Target, a bacterial transposase (possibly a single domain of it): MILPSKHLREDRALITIGAEVLQLLREPKTVSRLWSETKRRRDTATPITYDWFVLALDLLFAMGLIAFERGKVQKTRSAT

Starting binder, a nanobody of 112 residues: EVQLVESGGGLVQAGGSLRLSCVASGIISDDHILAWYRQPPGNERDWVATIYGDATMYADSVKGRFTVSRDNAKNTLYLQMNSLEPEDTATYYCWDFNRDIWGQGTLVTVSS

The two are predicted to dock like this:
Amino acid sequence: MILPSKHLREDRALITIGAEVLQLLREPKTVSRLWSETKRRRDTATPITYDWFVLALDLLFAMGLIAFERGKVQKTRSAT
Amino acid sequence: EVQLVESGGGLVQAGGSLRLSCVASGIISDDHILAWYRQPPGNERDWVATIYGDATMYADSVKGRFTVSRDNAKNTLYLQMNSLEPEDTATYYCWDFNRDIWGQGTLVTVSS
């Protein structure tokens, strides 16, 4: 389902998506793999676009929670 | 201009609980991404928890023990810390992501 409201609801979903990504990072993963897994975990009532997923990654990076190393995303020590 | 002030730190026995507060001198609303970080003695500042609207995230090391919450009417962010362990000893800071401002910190010491 596509949300009708532009900013507030999408902003809140951003943190929820971020939390889901952190849960998936039990080990380093490519962006492509994370995207596939994030999509699979979302039900059809709350679909996510790739752009929104990338924004969630940017937020996690800004917070110091993920790093990109050897072609993969991983949680930083701060996130553990 | 806007300032964050943490309080509620102190000395507590392992297994105990504390509640930290972070009071802002300006408005905190559901539009603000707010977080707690901590800096153990001699170590880097580590993320603890984030809240944005009703959504929350927690570091693996504190999941199930710590709860972040907010009271927008009081411009206050809270961190409820239960089942405290000596490794939770740190200075705890609050952070407003939107304003990029930090509080001065409150020291929590957990003794065995």
């Amino acid at each position: 389902m596509i949300l009708p409201s532009k900013h507030l609801r999408e902003d809140r979903a951003l943190i929820t998506i971020g939390a889901e990504v952190l849960q998936l990072l039990r080990e380093p993963k490519t962006v492509s793999r994370l995207w596939s897994e994030t999509k699979r975990r979302r039900d059809t009532a709350t679909p996510i676009t790739y752009d929104w997923f990338v924004l969630a990654l940017d937020l996690l990076f800004a917070m110091g929670l993920i790093a990109f190393e050897r072609g993969k995303v991983q949680k930083t020590r701060s996130a553990t | 201009e806007v300032q964050l002030v943490e309080s509620g730190g102190g000395l507590v026995q392992a297994g105990g609980s504390l509640r930290l507060s972070c009071v802002a001198s300006g408005i905190i609303s559901d539009d603000h991404i707010l977080a707690w970080y901590r800096q153990p003695p001699g170590n880097e500042r580590d993320w603890v928890a984030t809240i944005y609207g009703d959504a929350t995230m927690y570091a693996d090391s504190v999941k199930g023990r710590f709860t972040v919450s907010r009271d927008n009417a009081k411009n206050t962010l809270y961190l409820q810390m239960n089942s405290l362990e000596p490794e939770d000893t740190a200075t705890y800071y609050c952070w407003d992501f939107n304003r990029d401002i930090w509080g001065q910190g409150t020291l929590v010491t957990v003794s065995s």

Numbering runs sequentially along each chain and follows no antibody scheme. The site was largely helical, with a nonpolar patch formed by target I15, A19, L22, L59 and M63. Binder I33 (CDR1), T50 and M57 (CDR2), F97 (CDR3) and framework W47 rested on it. Around it, binder D30, E44 and D60 made salt bridges to target R12, R77 and K75, respectively.

All structures and binding outcomes here were computed, and none was measured. Each step applied swaps to the baseline, meaning the best binder so far.

## Step 1: binder positions 31, 50 and 52

The first swaps were D31->P/T50->S/Y52->L. Binder D31 in CDR1 only grazed target L8, and T50 lay against target M63. Binder Y52 in CDR2 hydrogen-bonded to target D11 and packed on D11, R12 and I15.

Predicted binding was much weaker, and the starting design remained the baseline. The variant had no reliable pose, so its contacts were unknown. Leucine cannot make tyrosine's hydrogen bond, serine lacks threonine's methyl, and proline constrains a loop; any of these could have contributed.

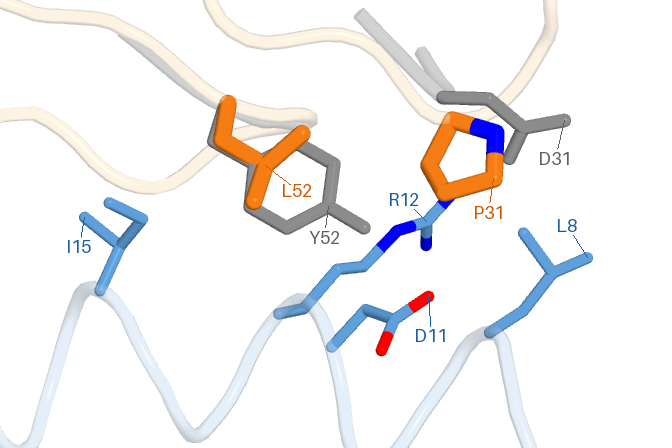
Y52->L and D31->P laid onto the baseline pose, with old side chains gray, new ones orange, and target L8, D11, R12 and I15 blue. Here and below, any dashes link polar atoms that lie close in one sampled model; the discussion ignores those that don't recur across predictions.

## Step 2: binder positions 33, 57 and 59

In I33->E/M57->L/A59->R, binder I33 had packed on target L59, while M57 had spanned target I15, G18, A19, L60 and M63. Binder A59 had brushed target S78, A79 and T80.

This variant underperformed badly in silico and was dropped. It could not be placed with confidence. A charged glutamate against a leucine was a plausible liability, though its effect was not separated from the others.

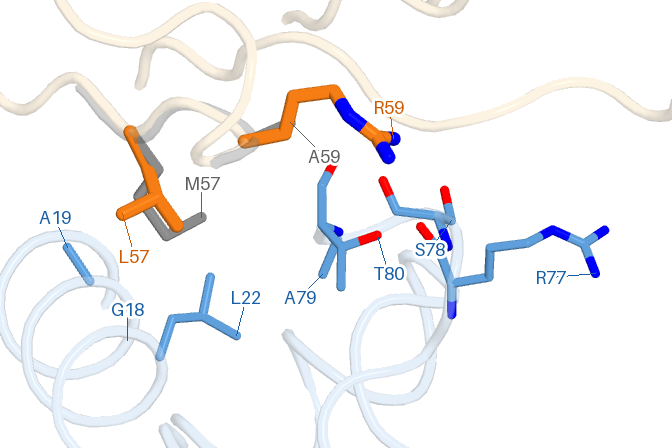
M57->L and A59->R laid onto the baseline pose near target A19, L22, S78 and T80.

## Step 3: binder positions 30, 52 and 53

Next came D30->L/Y52->D/G53->R. Binder D30 held the salt bridge to target R12, which G53 just reached, and Y52 had its contacts with target D11, R12 and I15.

Predicted binding was much stronger, and all three swaps entered the baseline. The pose shifted. Binder D52 hydrogen-bonded to the backbone of target L14 and I15 and packed on I15, while L30 and R53 made no lasting contact. Binder Y37, T50 and M57 gained packing on target M63, I15 and L22, respectively, and contacts with target S78, A79 and L60 were lost.

Target L14 and I15 sit near the start of a helix, where free backbone NH groups suit a short carboxylate. Such capping may explain the gain, although Y52->D was never tested alone.

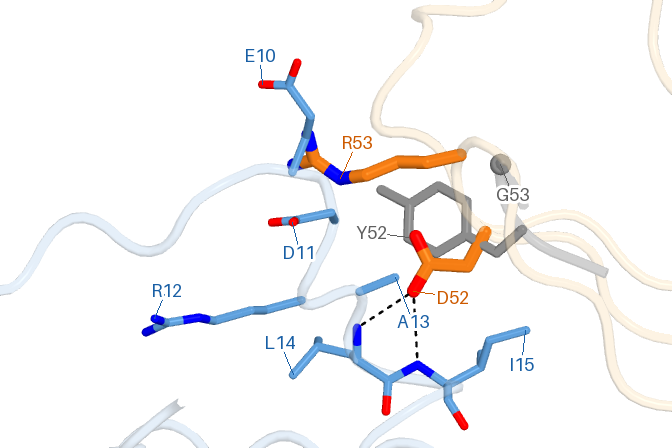
Y52->D and G53->R beside target R12, A13, L14 and I15.

## Step 4: binder position 33

The single swap I33->V shortened a CDR1 side chain that now touched both target L14 and L59.

The swap was expected to hurt, so isoleucine stayed. Valine still packed on target L59 but no longer on L14. With one carbon fewer, it was probably too short to bridge the two leucines.

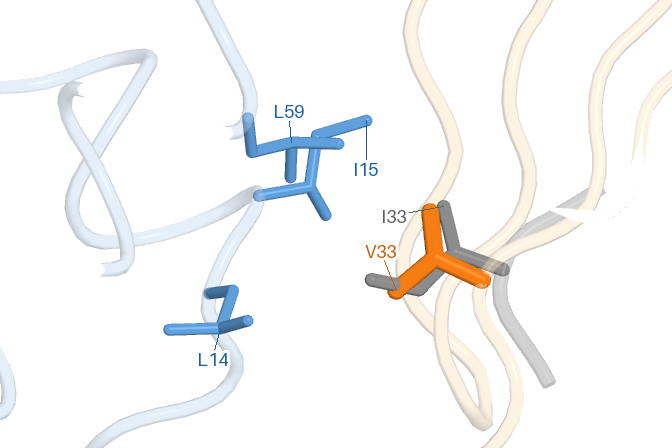
I33->V with target L14, I15 and L59.

## Step 5: binder position 97

F97->Y added a hydroxyl to the CDR3 ring lying on target L59 and A62.

Tyrosine outperformed phenylalanine in silico and was carried forward. It packed on the same two residues, and no new hydrogen bond appeared. The credit belonged to this swap, but the contacts did not explain the gain.

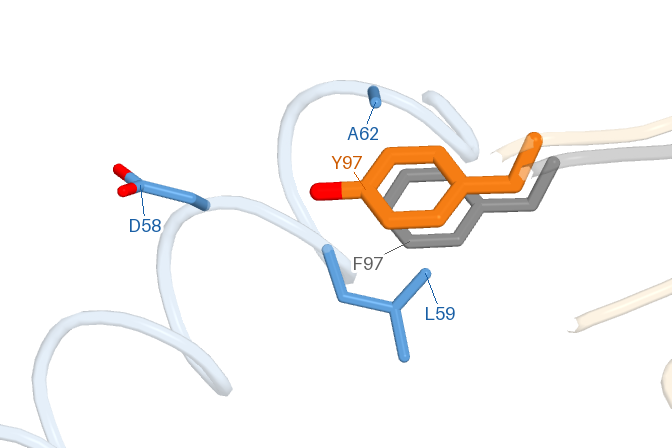
F97->Y with target D58, L59 and A62.

## Step 6: binder positions 50, 52 and 97

T50->A/D52->G/Y97->F trimmed three side chains. Binder T50 had packed on target I15 and M63, and Y97 on L59 and A62. Binder D52 had touched target A13 and I15 and bonded to the L14 and I15 backbone.

The set was expected to hurt greatly and was discarded. Binder A50 and G52 kept only glancing contact, and the backbone hydrogen bonds were gone. Binder F97 packed as tyrosine had, I33 gained target I15, and M57 lost target L22. Undoing step 5 probably cost something, and the loosened CDR2 contacts likely added to it.

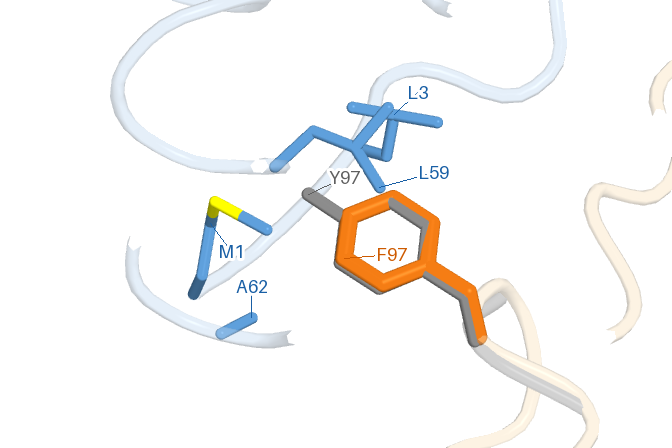
Y97->F, with the old binder laid onto the new pose, near target L59 and A62.

## Step 7: binder positions 30, 53 and 57

Of the residues replaced in L30->S/R53->G/M57->L, binder L30 and R53 had no stable partner. Binder M57 lay on target I15, A19 and L22.

Predicted binding became stronger, and this variant took over as the baseline. Binder S30 and G53 also lacked steady contacts, while L57 kept target I15 and A19 but lost L22. The contacts offered no clear reason for the gain. M57->L had also been part of step 2, a reminder that a group's result is no verdict on each member.

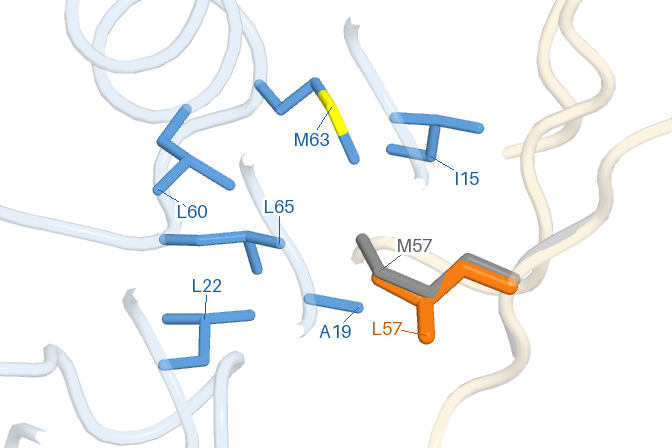
M57->L with target I15, A19, L22 and M63.

## Step 8: binder positions 54, 55 and 97

D54->Q/A55->M/Y97->L changed both CDR2 and CDR3. Binder D54 sat against target E10 despite their like charges, and A55 skimmed target E10, A13, I15 and T16. Binder Y97 covered target L59 and A62.

In silico, the variant underperformed by a wide margin, leaving the baseline unchanged. Binder Q54 grazed target K6 and E10, and M55 packed on E10 and I15, but L97 hardly reached target L59, A62 and M63. Binder I33 and Y37 lost packing on target L14 and M63, respectively, and D52 lost its bond to L14. Any relief of charge repulsion was apparently outweighed by loosening across the interface.

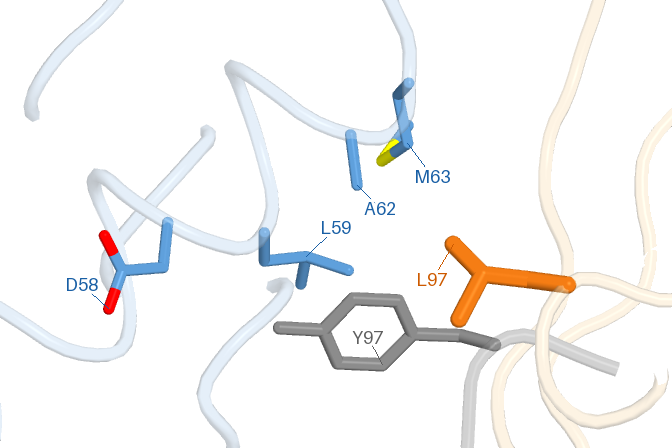
Y97->L with target D58, L59, A62 and M63.

## Step 9: binder positions 50, 52 and 97

With T50->I/D52->L/Y97->W, the swaps fell on the binder's contacts with target I15 and M63 (T50), the L14 and I15 backbone (D52), and L59 and A62 (Y97).

Much weaker binding was predicted, and the baseline stood. No dependable pose emerged. Leucine's side chain cannot accept hydrogen bonds, and the two larger residues may have crowded the site.

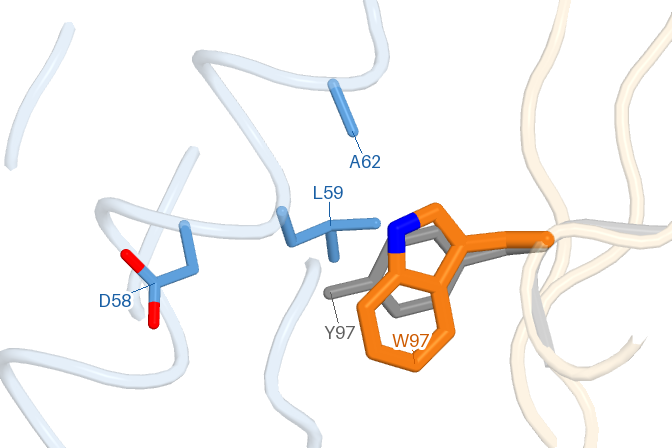
Y97->W laid onto the baseline pose near target D58, L59 and A62.

## Step 10: binder positions 50, 57 and 97

T50->V/L57->Q/Y97->W replaced the binder threonine on target I15 and M63, the leucine on I15 and A19, and the tyrosine on L59 and A62.

These swaps were expected to hurt considerably and were not kept. The pose was uncertain even with binder D52 retained. Valine is close to threonine in shape, so polar glutamine on a nonpolar surface, or the bulky tryptophan, seemed the likelier cause.

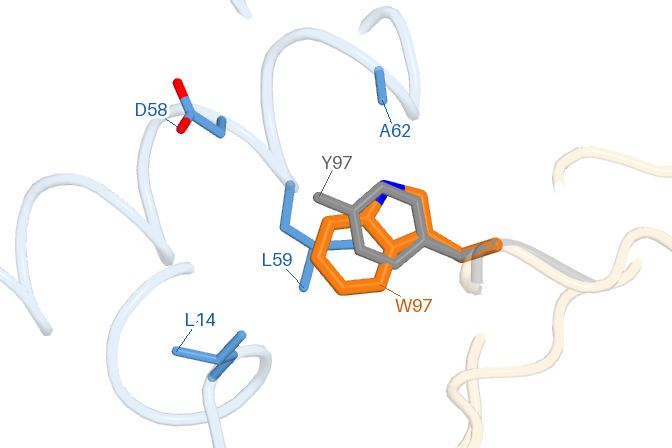
Y97->W laid onto the baseline pose near target L14, L59 and A62.

## Step 11: binder positions 52, 57 and 97

Before D52->R/L57->F/Y97->R, binder D52 bonded to the target L14 and I15 backbone, L57 touched target I15 and A19, and Y97 touched L59 and A62.

The variant fell far short of the baseline in silico and was set aside. Its placement was unresolved. Arginine donates hydrogen bonds, making it a poor partner for backbone NH groups, though the other swaps may also have disturbed packing.

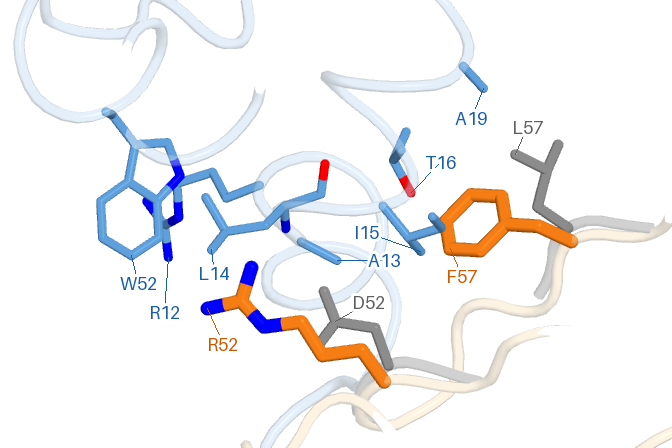
L57->F and D52->R laid onto the baseline pose near target L14, I15 and A19.

## Step 12: binder positions 33, 50 and 97

I33->L/T50->R/Y97->R altered the binder residues lying on target L14 and L59 (I33), I15 and M63 (T50), and L59 and A62 (Y97).

Predicted binding weakened sharply, and nothing was carried forward. No trustworthy complex was obtained. Two long, charged side chains probably suited the nonpolar patch poorly, and the leucine could not be judged separately.

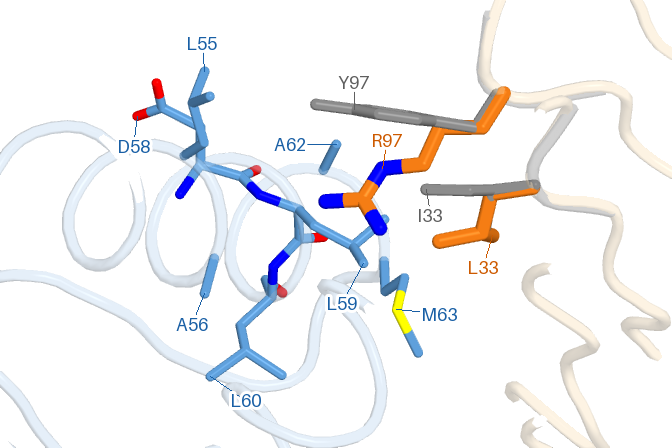
Y97->R and I33->L laid onto the baseline pose near target L59, A62 and M63.

## Step 13: binder positions 50, 54 and 97

In T50->K/D54->N/Y97->R, binder T50 had rested on target I15 and M63, D54 had faced the like-charged target E10, and Y97 had covered L59 and A62.

The combination was expected to hurt severely, so the baseline held. There was no credible pose to inspect. The likely cost of burying lysine and arginine could have masked any benefit from neutralizing position 54.

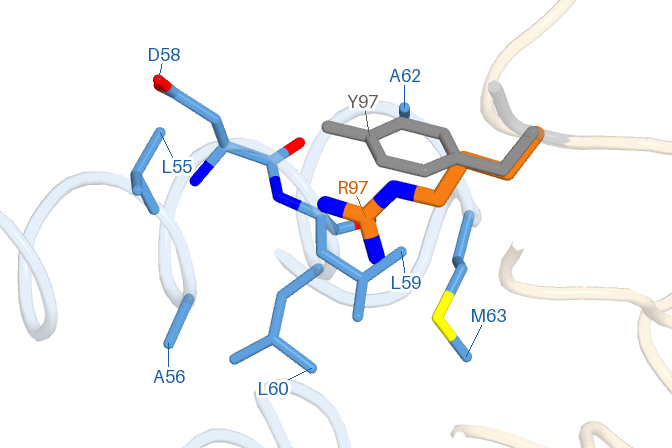
Y97->R laid onto the baseline pose near target D58, L59 and A62.

## Step 14: binder positions 50, 55 and 97

T50->Y/A55->M/Y97->P enlarged binder T50, on target I15 and M63, and A55, lightly touching target E10, A13, I15 and T16. It also removed the aromatic ring from target L59 and A62.

This design greatly underperformed in silico and was not retained. Its contacts could not be assigned reliably. The extra bulk may have overfilled the space around target I15, while proline may have distorted CDR3.

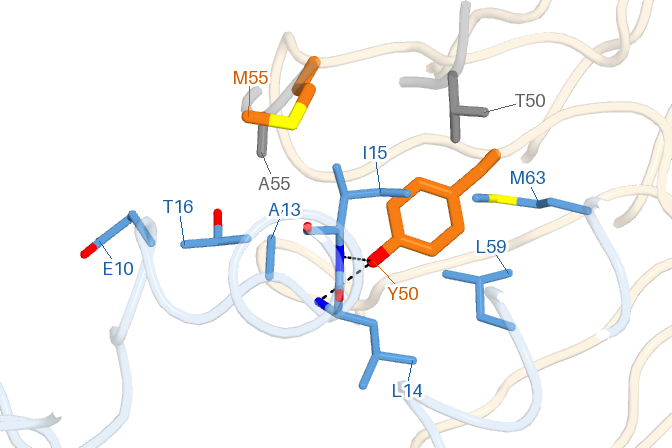
A55->M and T50->Y with target E10, I15, L59 and M63.

## Step 15: binder positions 52, 54 and 57

D52->Y/D54->E/L57->I restored the original residue where binder D52 bonded to the target L14 and I15 backbone. It also changed D54, beside target E10, and L57, on target I15 and A19.

Predicted binding was far weaker, and the baseline was kept. The pose was in doubt. Tyrosine had been compatible with the starting pose but probably could not take over aspartate's role in the shifted one, and glutamate retained the like charge.

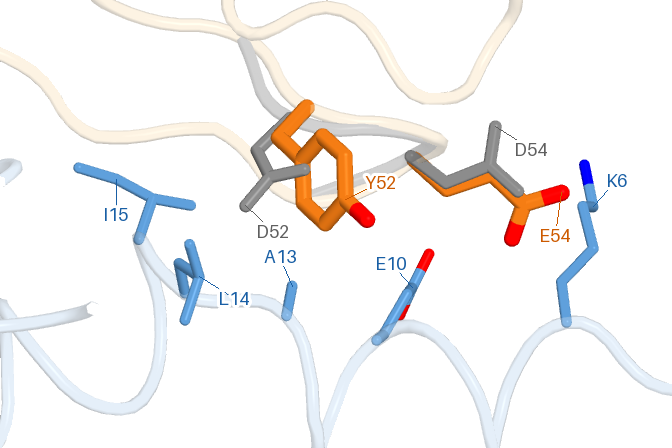
D52->Y and D54->E laid onto the baseline pose near target E10, L14 and I15.

## Step 16: binder positions 33, 52 and 57

I33->W/D52->L/L57->G replaced the binder's bridge between target L14 and L59, its link to the L14 and I15 backbone, and its contact with I15 and A19.

The swaps were expected to hurt a great deal and were rejected. No convincing pose was found. Crowding by tryptophan, lost hydrogen bonds and a gap left by glycine were all possible causes.

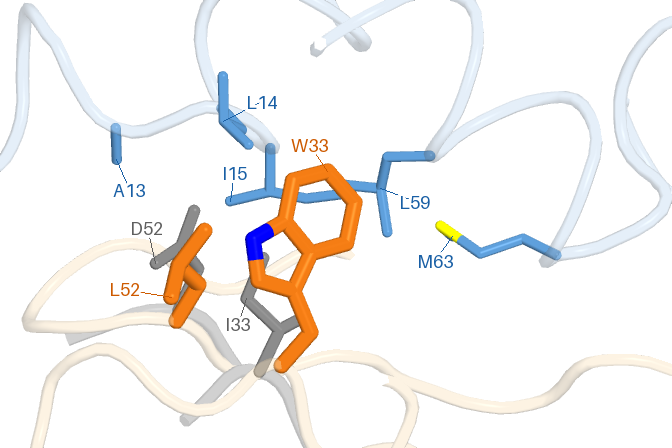
I33->W and D52->L laid onto the baseline pose near target L14, I15 and L59.

## The best design and the target's preferences

The best design was the baseline from step 7: EVQLVESGGGLVQAGGSLRLSCVASGIISSDHILAWYRQPPGNERDWVATIDGDATLYADSVKGRFTVSRDNAKNTLYLQMNSLEPEDTATYYCWDYNRDIWGQGTLVTVSS

It differed from the start by D30->S/Y52->D/M57->L/F97->Y. Its predicted binding was much stronger, and its interface was modelled with confidence.

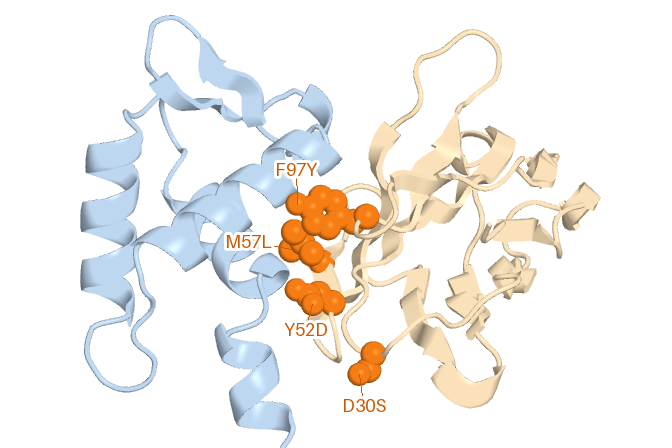
The whole final complex, with the target pale blue, the binder pale orange, and side chains that differ from the start as orange spheres.

The predictions favored close packing over target L14, I15, A19, L59, A62 and M63, with hydrogen bonds to the backbone at its edge. Single swaps supported isoleucine over valine at binder position 33 and tyrosine over phenylalanine at 97. Grouped swaps pointed to aspartate at 52 for the target L14 and I15 backbone, a compact threonine at 50, and leucine or methionine at 57.

Binder Y37, W47 and W95 also packed on target M63, and binder D46 paired with target R77, but none of these was varied. Binder positions 30 and 53 needed no steady contact, and whether neutralizing binder D54 near target E10 would help remained open.

With the caution that most swaps came in groups, the predictions favored avoiding charge on the nonpolar patch, added bulk at binder position 50, shortening at 33, and loss of either the aspartate at 52 or the tyrosine at 97.